Client: The target is the bacterial regulatory protein PadR, a transcriptional regulator of the PadR family. What site does my 80-residue minibinder face?

Target sequence: MSLRSQLLKGILEGCILAIISRNAVYGYELSVKLQEYGLTVSEGSIYPILLRLQKEKLIRGEMKKSPSGPNRKYYFLTEEGAQALEDFQKNWEEIKPPVDSLLRKETDHAQERNDQVE

Starting binder sequence: MSEKVRRFKRKYLPKLDEIERLAKLIKDPEAREIMLGPVKDFKSRLEKIDDSTLDRELAKFAQGIEALHKDVVEQLKKEQ

Here is the predicted structure of the unmutated complex.
């Protein structure tokens, strides 16, 4: 497992919940959305995560027709999933600043930019 | 269609058939459904690959197929 993949392992559930909260998606679309945010993972590796989220009742799946291919399982956030996403967001807000502080050079801390999400 | 694309399809279609066979052996019905669903999507997308598809796209498909295979094998191993 690459270093980047190891770093992502701890946050992917929250990122997946966030994507699903915005639109119902199927597995391929989820991988494309992750890539658009710069969080590229192998498409096949998301399915154990989806299985865990479904077993925990944080998402549910529904088979739907797709205009451009076979019927696919689309994922939707449950109420429990929405709460888990909110909890993840709060935890991330607590964790990110100290990590950023430790990883910045002294002169960089005054230069923070929010130049791309989405 | 180039021979590179044809070789890719010949390599990965049998792999997807094997993944499908293995996934049908999964006992946990939720796991079985989640692992089987993508096989149909991978097969449909593989059929549509042609010379206009970039080399990067082919590599992503290969990585995704291999990862799904690993996930199916690991699930079966857990059920033993």
């Amino acid at each position: 497992m690459s270093l980047r993949s190891q770093l992502l392992k701890g946050i992917l559930e929250g990122c997946i919940l966030a994507i699903i909260s915005r639109n119902a998606v199927y597995g391929y679309e989820l991988s494309v959305k992750l890539q658009e945010y710069g969080l590229t993972v192998s498409e096949g590796s998301i399915y154990p995560i989806l299985l865990r989220l479904q077993k925990e009742k944080l998402i549910r799946g529904e088979m739907k027709k797709s205009p451009s291919g076979p019927n696919r399982k689309y994922y939707f956030l449950t109420e429990e999933g929405a709460q888990a996403l909110e909890d993840f967001q709060k935890n991330w807000e607590e964790i990110k600043p100290p990590v950023d502080s430790l990883l910045r050079k002294e002169t960089d801390h005054a230069q923070e930019r929010n130049d791309q999400v989405e | 269609m180039s021979e590179k694309v044809r070789r890719f399809k010949r390599k990965y279609l049998p792999k997807l058939d094997e993944i499908e066979r293995l996934a049908k052996l999964i006992k946990d019905p939720e796991a079985r459904e989640i692992m089987l669903g993508p096989v149909k999507d991978f097969k449909s997308r593989l059929e549509k690959i042609d010379d206009s598809t970039l080399d990067r796209e082919l590599a992503k498909f290969a990585q995704g197929i291999e990862a799904l295979h690993k996930d199916v094998v690991e699930q079966l191993k857990k059920e033993q």

Consultant: The site is largely helical. Target Y47, P48 and L51 form a nonpolar patch, flanked by acidic E43 and basic K55, R72 and K73. The binder meets it mainly with helices 2 and 3. Every structure and binding effect here is computed, not measured.

Client: The first round is K40A in helix 2, where the binder's lysine only grazes target P70. What is the verdict: tighter, looser or the same?

Consultant: Tighter, by prediction. The alanine settles against target P70, and binder I34 gains contact with target Q54. Removing a long, positive side chain near the target's basic residues may ease the approach. K40A is carried forward in the running best.

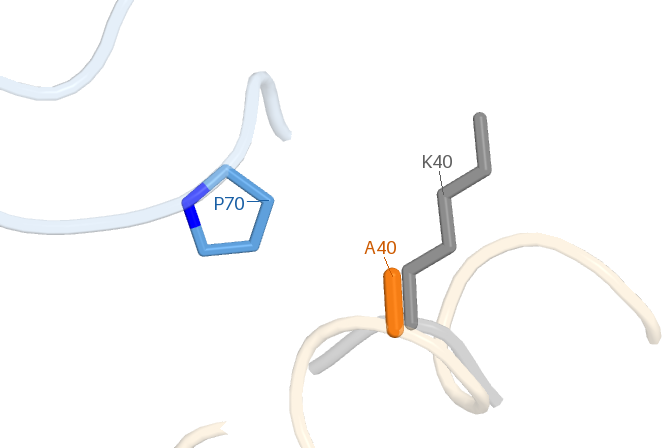
K40A beside target P70, with the old side chain gray, the new one orange and target residues blue. Dashes in these pictures mark polar contacts in a single prediction; the discussion ignores those that don't recur across predictions.

Client: Binder E30 hydrogen-bonds to target Q54 and pairs with K55, while binder D41 pairs with target R72 but lies near the like-charged E43. Would E30H+D41N hurt how the binder sticks?

Consultant: Yes, it's predicted to hurt badly. No reliable pose emerges, so the new contacts are unknown. Both edits remove a negative charge from a salt bridge, a plausible cause, though their shares cannot be separated.

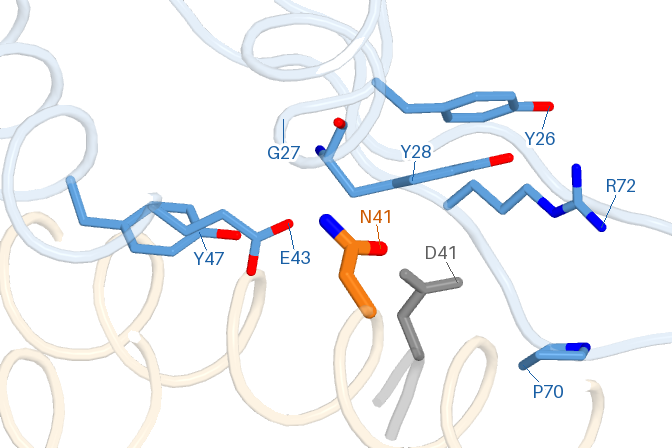
D41N among target residues including Y28, E43 and R72.

Client: Binder P38 rests on target Y47, and G64, in helix 3, brushes target S42, E43 and G44. After P38A+G64S, how well does it bind?

Consultant: Probably less well than the running best. The new residues keep those contacts in the model, and binder F42 reaches target Y47. However, binder I34 loses target Q54, and binder Q63 loses its backbone hydrogen bond to target S42. Either edit might shift how the helices sit.

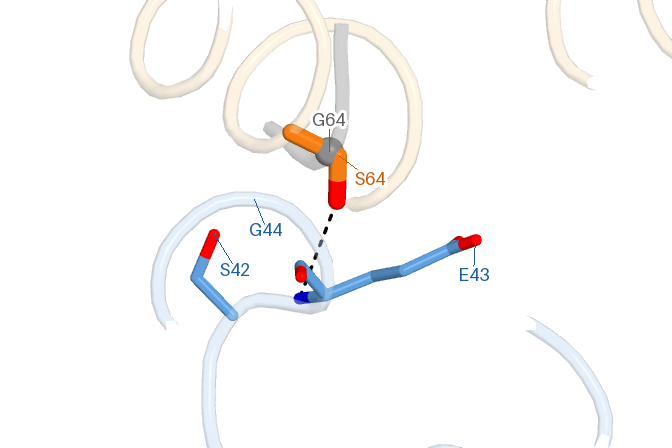
G64S with target S42, E43 and G44.

Client: Binder D41 has its salt bridge to target R72, and D71, in helix 3, lies against target P48. Does D41Y+D71N disrupt the association?

Consultant: Yes, severe disruption is predicted, with no dependable placement of the binder. Trading a charge pair for a bulky ring could be responsible, but D71N may contribute too.

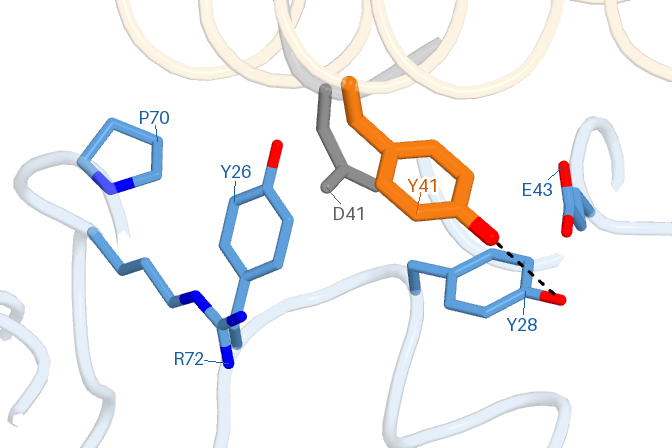
D41Y with target Y26, Y28, E43, P70 and R72.

Client: What is your verdict on E30K+L68D? Binder E30 engages target Q54 and K55, while L68, in helix 3, just reaches target G44 and Y47.

Consultant: Much looser, the prediction says, and the pose is uncertain. Lysine would face the like charge of target K55, and aspartate would put a charge where leucine probably helps the binder's helices pack. Either could be costly.

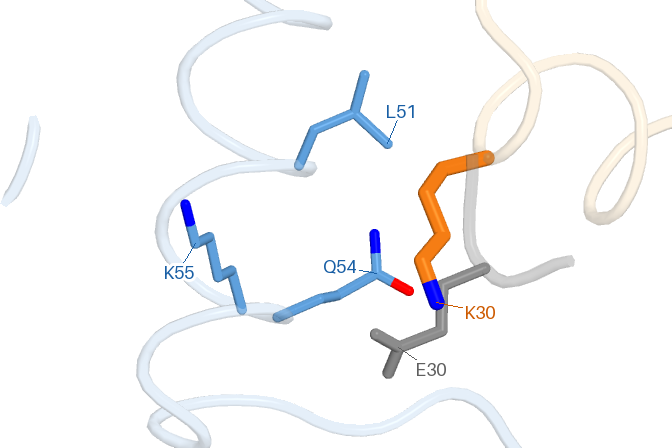
E30K with target L51, Q54 and K55.

Client: In helix 2, binder A31 sits against target L51, and binder S44 against target P70. Would A31L+S44R hurt?

Consultant: Yes, it's expected to hurt a great deal. Both side chains grow considerably and may not fit, but there is no trustworthy pose in which to check that.

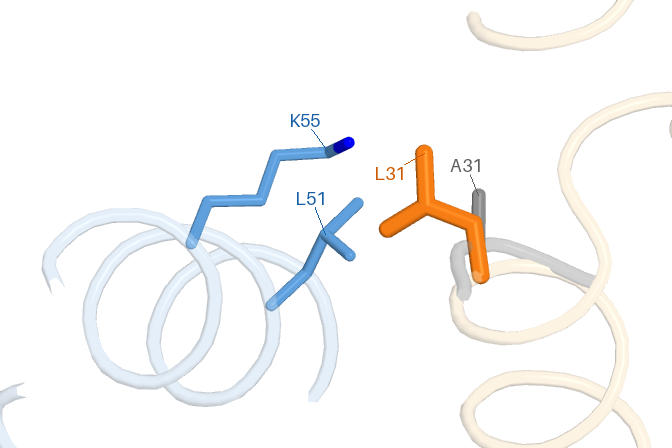
A31L with target L51 and K55, the variant laid onto the earlier design's pose.

Client: Binder P38 contacts target Y47. Further along helix 2, R45 leans on target Y28 and forms a salt bridge with E43. How is binding after P38I+R45I?

Consultant: Probably far weaker, and the model settles on no clear arrangement. Isoleucine cannot replace arginine's charge pair, and its branched shape may fit poorly where proline meets the tyrosine ring.

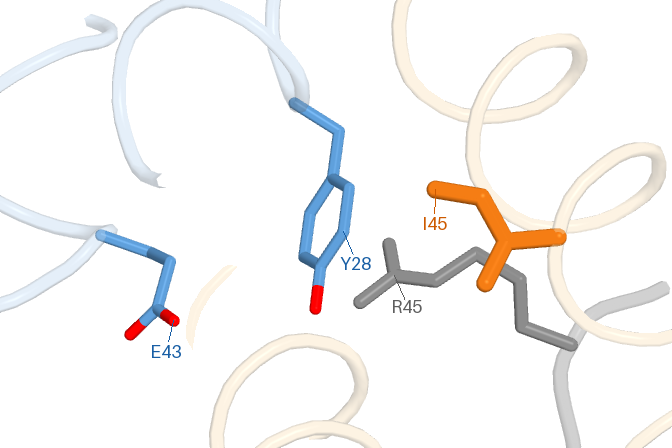
R45I with target Y28 and E43.

Client: Binder E33, in helix 2, lies along target K73 in a salt bridge, and K60, in helix 3, skims target Q35. Does E33D+K60R disrupt the association?

Consultant: No, predicted association is essentially unaffected. Aspartate keeps both the contact and the bridge, and arginine remains marginal at target Q35. Preserving each charge seems sufficient. The running best still carries only K40A.

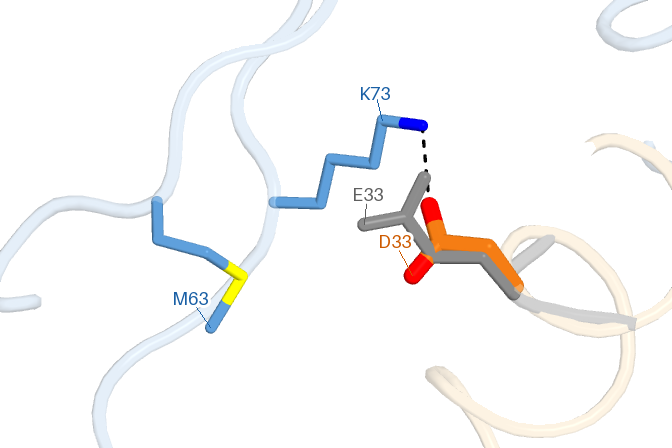
E33D with target M63 and K73.

Client: In helix 3, binder F61 has no lasting target contact, and Q63 makes a backbone hydrogen bond to target S42. Is F61Q+Q63D tighter, looser or the same?

Consultant: Tighter, as computed, and both edits join the running best. Binder Q61 also lacks steady contact, D63 keeps the backbone bond, and G64 adds its own to target S42. This stretch may sit better against the target loop, though the contacts don't reveal which edit is responsible.

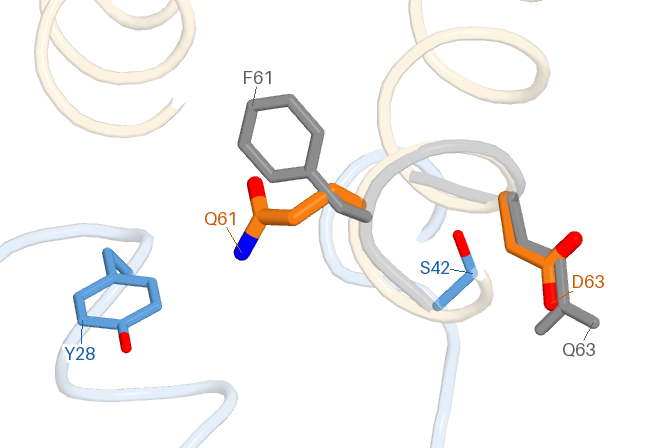
F61Q+Q63D with target Y28 and S42.

Client: Would R45K+D71E hurt? Binder R45 meets target Y28 and E43, and binder D71 touches target P48.

Consultant: Yes, it's predicted to hurt greatly, although both charges are preserved. The new side chains keep the same partners, but binder D63 and G64 lose their backbone bonds to target S42. Altered side-chain shape or length may pull helix 3 out of position.

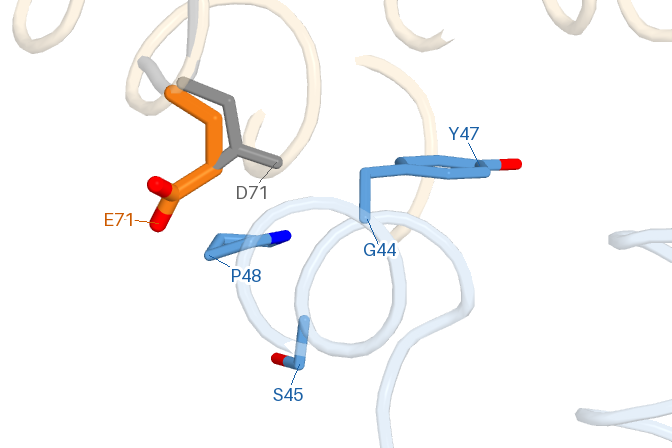
D71E with target G44, S45, Y47 and P48.

Client: Binder F42, in helix 2, presses against target E43. After F42K, how well does it bind?

Consultant: Much less well, by prediction. Lysine forms a salt bridge with target E43, but binder R45 loses its own. The hydrogen bonds from binder E30 to target Q54 and binder D63 to target S42 also go, while binder I34 and L68 pick up target L50 and Y47, respectively. Lysine probably competes with arginine while giving up the ring's packing, so a new salt bridge need not be a net gain.

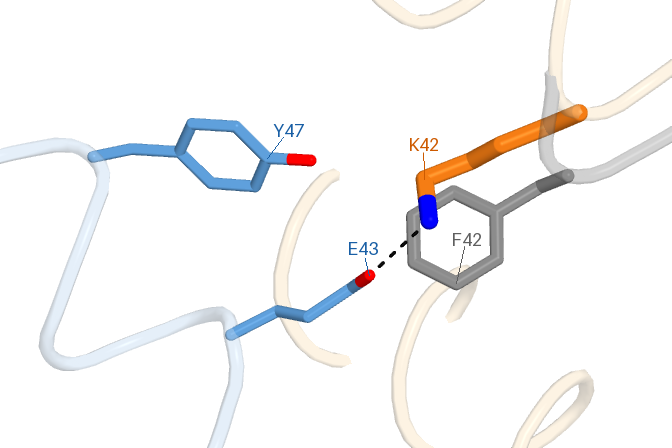
F42K with target E43 and Y47.

Client: Binder G37, in helix 2, makes no consistent contact, and binder D71 rests on target P48. Does G37V+D71A disrupt the association?

Consultant: No, association is predicted to be promoted, and the running best takes both edits. Valine reaches target M63 and R72, while alanine stays on P48. Binder I34 adds target K73, and binder M35 adds target Y47 and P48. Valine plausibly fills a gap, and alanine removes a charge from a nonpolar surface, but neither edit is assessed alone.

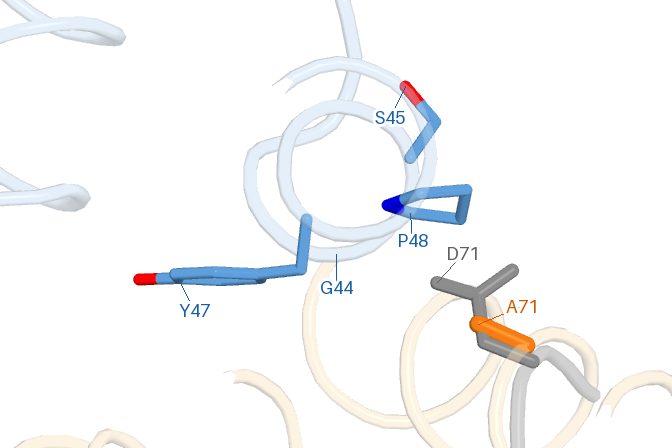
D71A with target G44, S45, Y47 and P48.

Client: Give me a verdict on R45V, which replaces the binder arginine touching target Y28 and E43.

Consultant: Looser, according to the prediction. Valine holds no steady contact with the target, and the backbone bonds from binder D63 and G64 to target S42 disappear. This single edit suggests that arginine's reach and charge also steady the neighboring part of the interface.

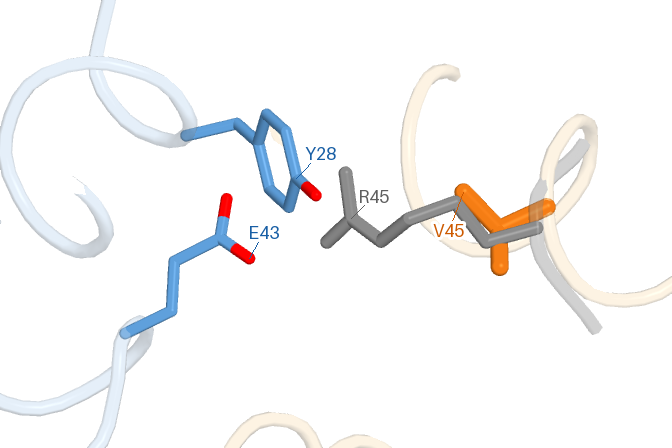
R45V with target Y28 and E43.

Client: Binder F42 and R45 both contact target E43, and the arginine also lies on target Y28. Would F42Y+R45D hurt?

Consultant: Yes, a large loss is predicted. The tyrosine contacts target Y28 and hydrogen-bonds to Y47, which binder L68 also reaches, but the aspartate hardly meets Y28. Binder I34, K60 and D63 lose their links to target Q54, Q35 and S42, respectively. An acid in place of target E43's positive partner is a likely problem, though F42Y may share the blame.

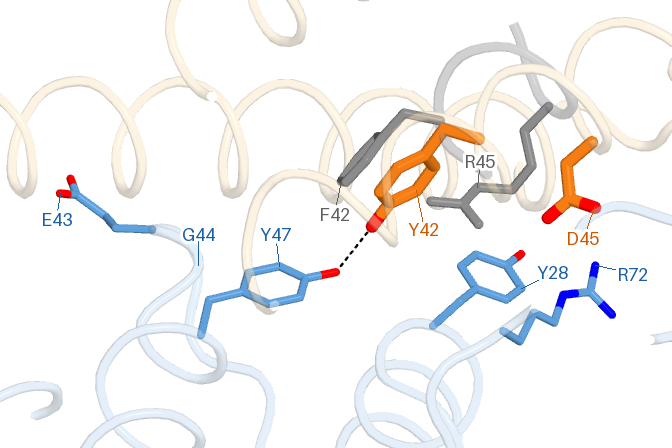
F42Y+R45D with target Y28, E43, G44, Y47 and R72.

Client: Binder Y12, in helix 1, has no regular target contact, while G64 bonds through its backbone to target S42. How is binding after Y12W+G64S?

Consultant: Predicted to be about as good as before, so neither edit is kept. Tryptophan stays off the interface, and serine hydrogen-bonds to the backbone of target E43. Binder D41 gains target P70, and binder F42 replaces M35 on target Y47, but binder D63 loses its bond to target S42. The gains and losses may cancel.

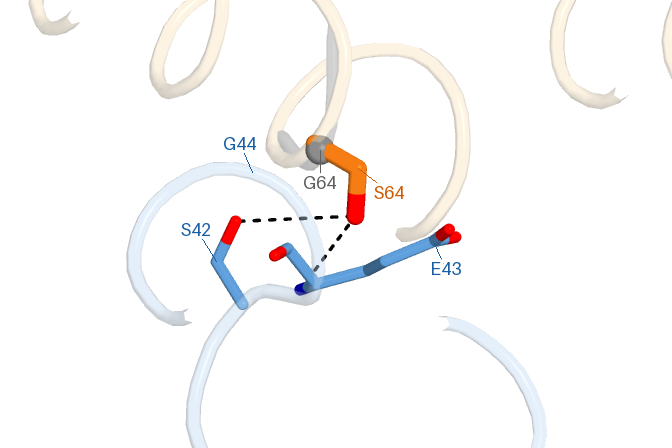
G64S beside target S42, E43 and G44.

Client: Binder A40 sits against target P70. Does A40T disrupt the association?

Consultant: No, computed association hardly changes, and alanine stays. Threonine only brushes target P70 and N71, while binder D41 and S44 take up contact with P70, and that aspartate nears the like charge of target E43. This fits the idea that being rid of lysine matters more than alanine's particular contact.

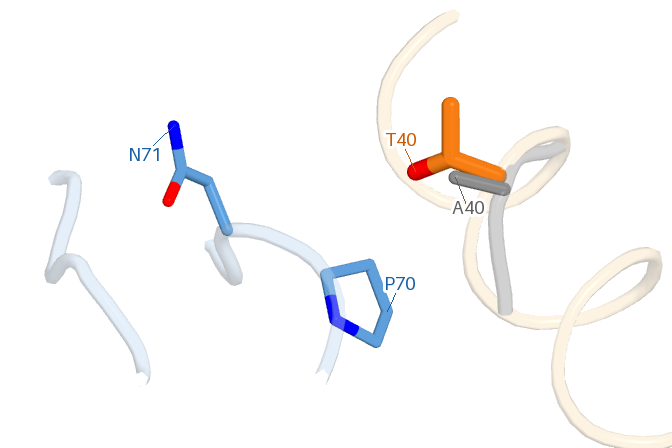
A40T with target P70 and N71.

Client: Binder D41 lies against target R72 in a salt bridge, and binder G64 has its backbone bond to target S42. Is D41V+G64Q tighter, looser or the same?

Consultant: Far looser, in the prediction. Valine contacts target Y28 and P70 instead, and glutamine only grazes target Y28 and V32. Binder F42, S44 and L68 gain contacts, but binder E33 loses target M63, and binder I34 loses target Q54 and K73. The lost charge pair, the bulk replacing glycine, or both may shift the binder.

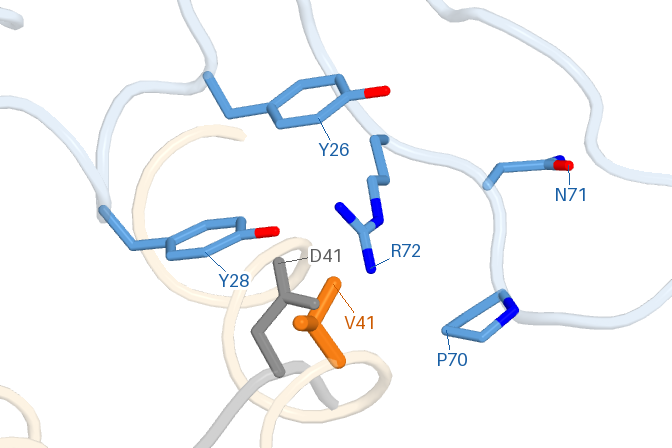
D41V with target Y26, Y28, P70, N71 and R72.

Client: Which design ranks best overall?

Consultant: The one carrying G37V+K40A+F61Q+Q63D+D71A. It is predicted to bind far better than the start, with a confidently modelled interface.

Its sequence: MSEKVRRFKRKYLPKLDEIERLAKLIKDPEAREIMLVPVADFKSRLEKIDDSTLDRELAKQADGIEALHKAVVEQLKKEQ

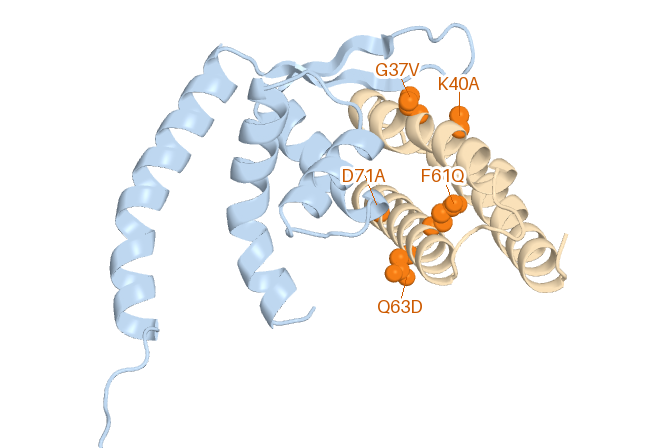
The whole final complex, with the target pale blue, the binder pale orange and side chains that differ from the start as orange spheres.

Client: So what does this target want from a binder?

Consultant: The predictions favor a nonpolar center with matched charges around it. Binder A31, I34, M35, P38 and A71 cover the patch of target Y47, P48 and L51, and binder V37 extends the packing to target M63 and R72. At the rim, binder D28 and E30 pair with target K55, an acid at binder position 33 with target K73, and binder D41 with target R72.

They also favor binder F42 and R45 against target E43, a small residue such as alanine or threonine at binder position 40, and the backbone around binder positions 63 and 64 close to target S42, with glycine or perhaps serine at 64.

The clearest things to avoid in the binder are lysine at 40 or 42 and valine at 45, where even lysine fares poorly in a pair. Less certainly, because those edits come only in pairs, the predictions discourage removing the acids at 30 and 41, replacing P38, putting large side chains at 31, 44 or 64, and placing an acid at 68.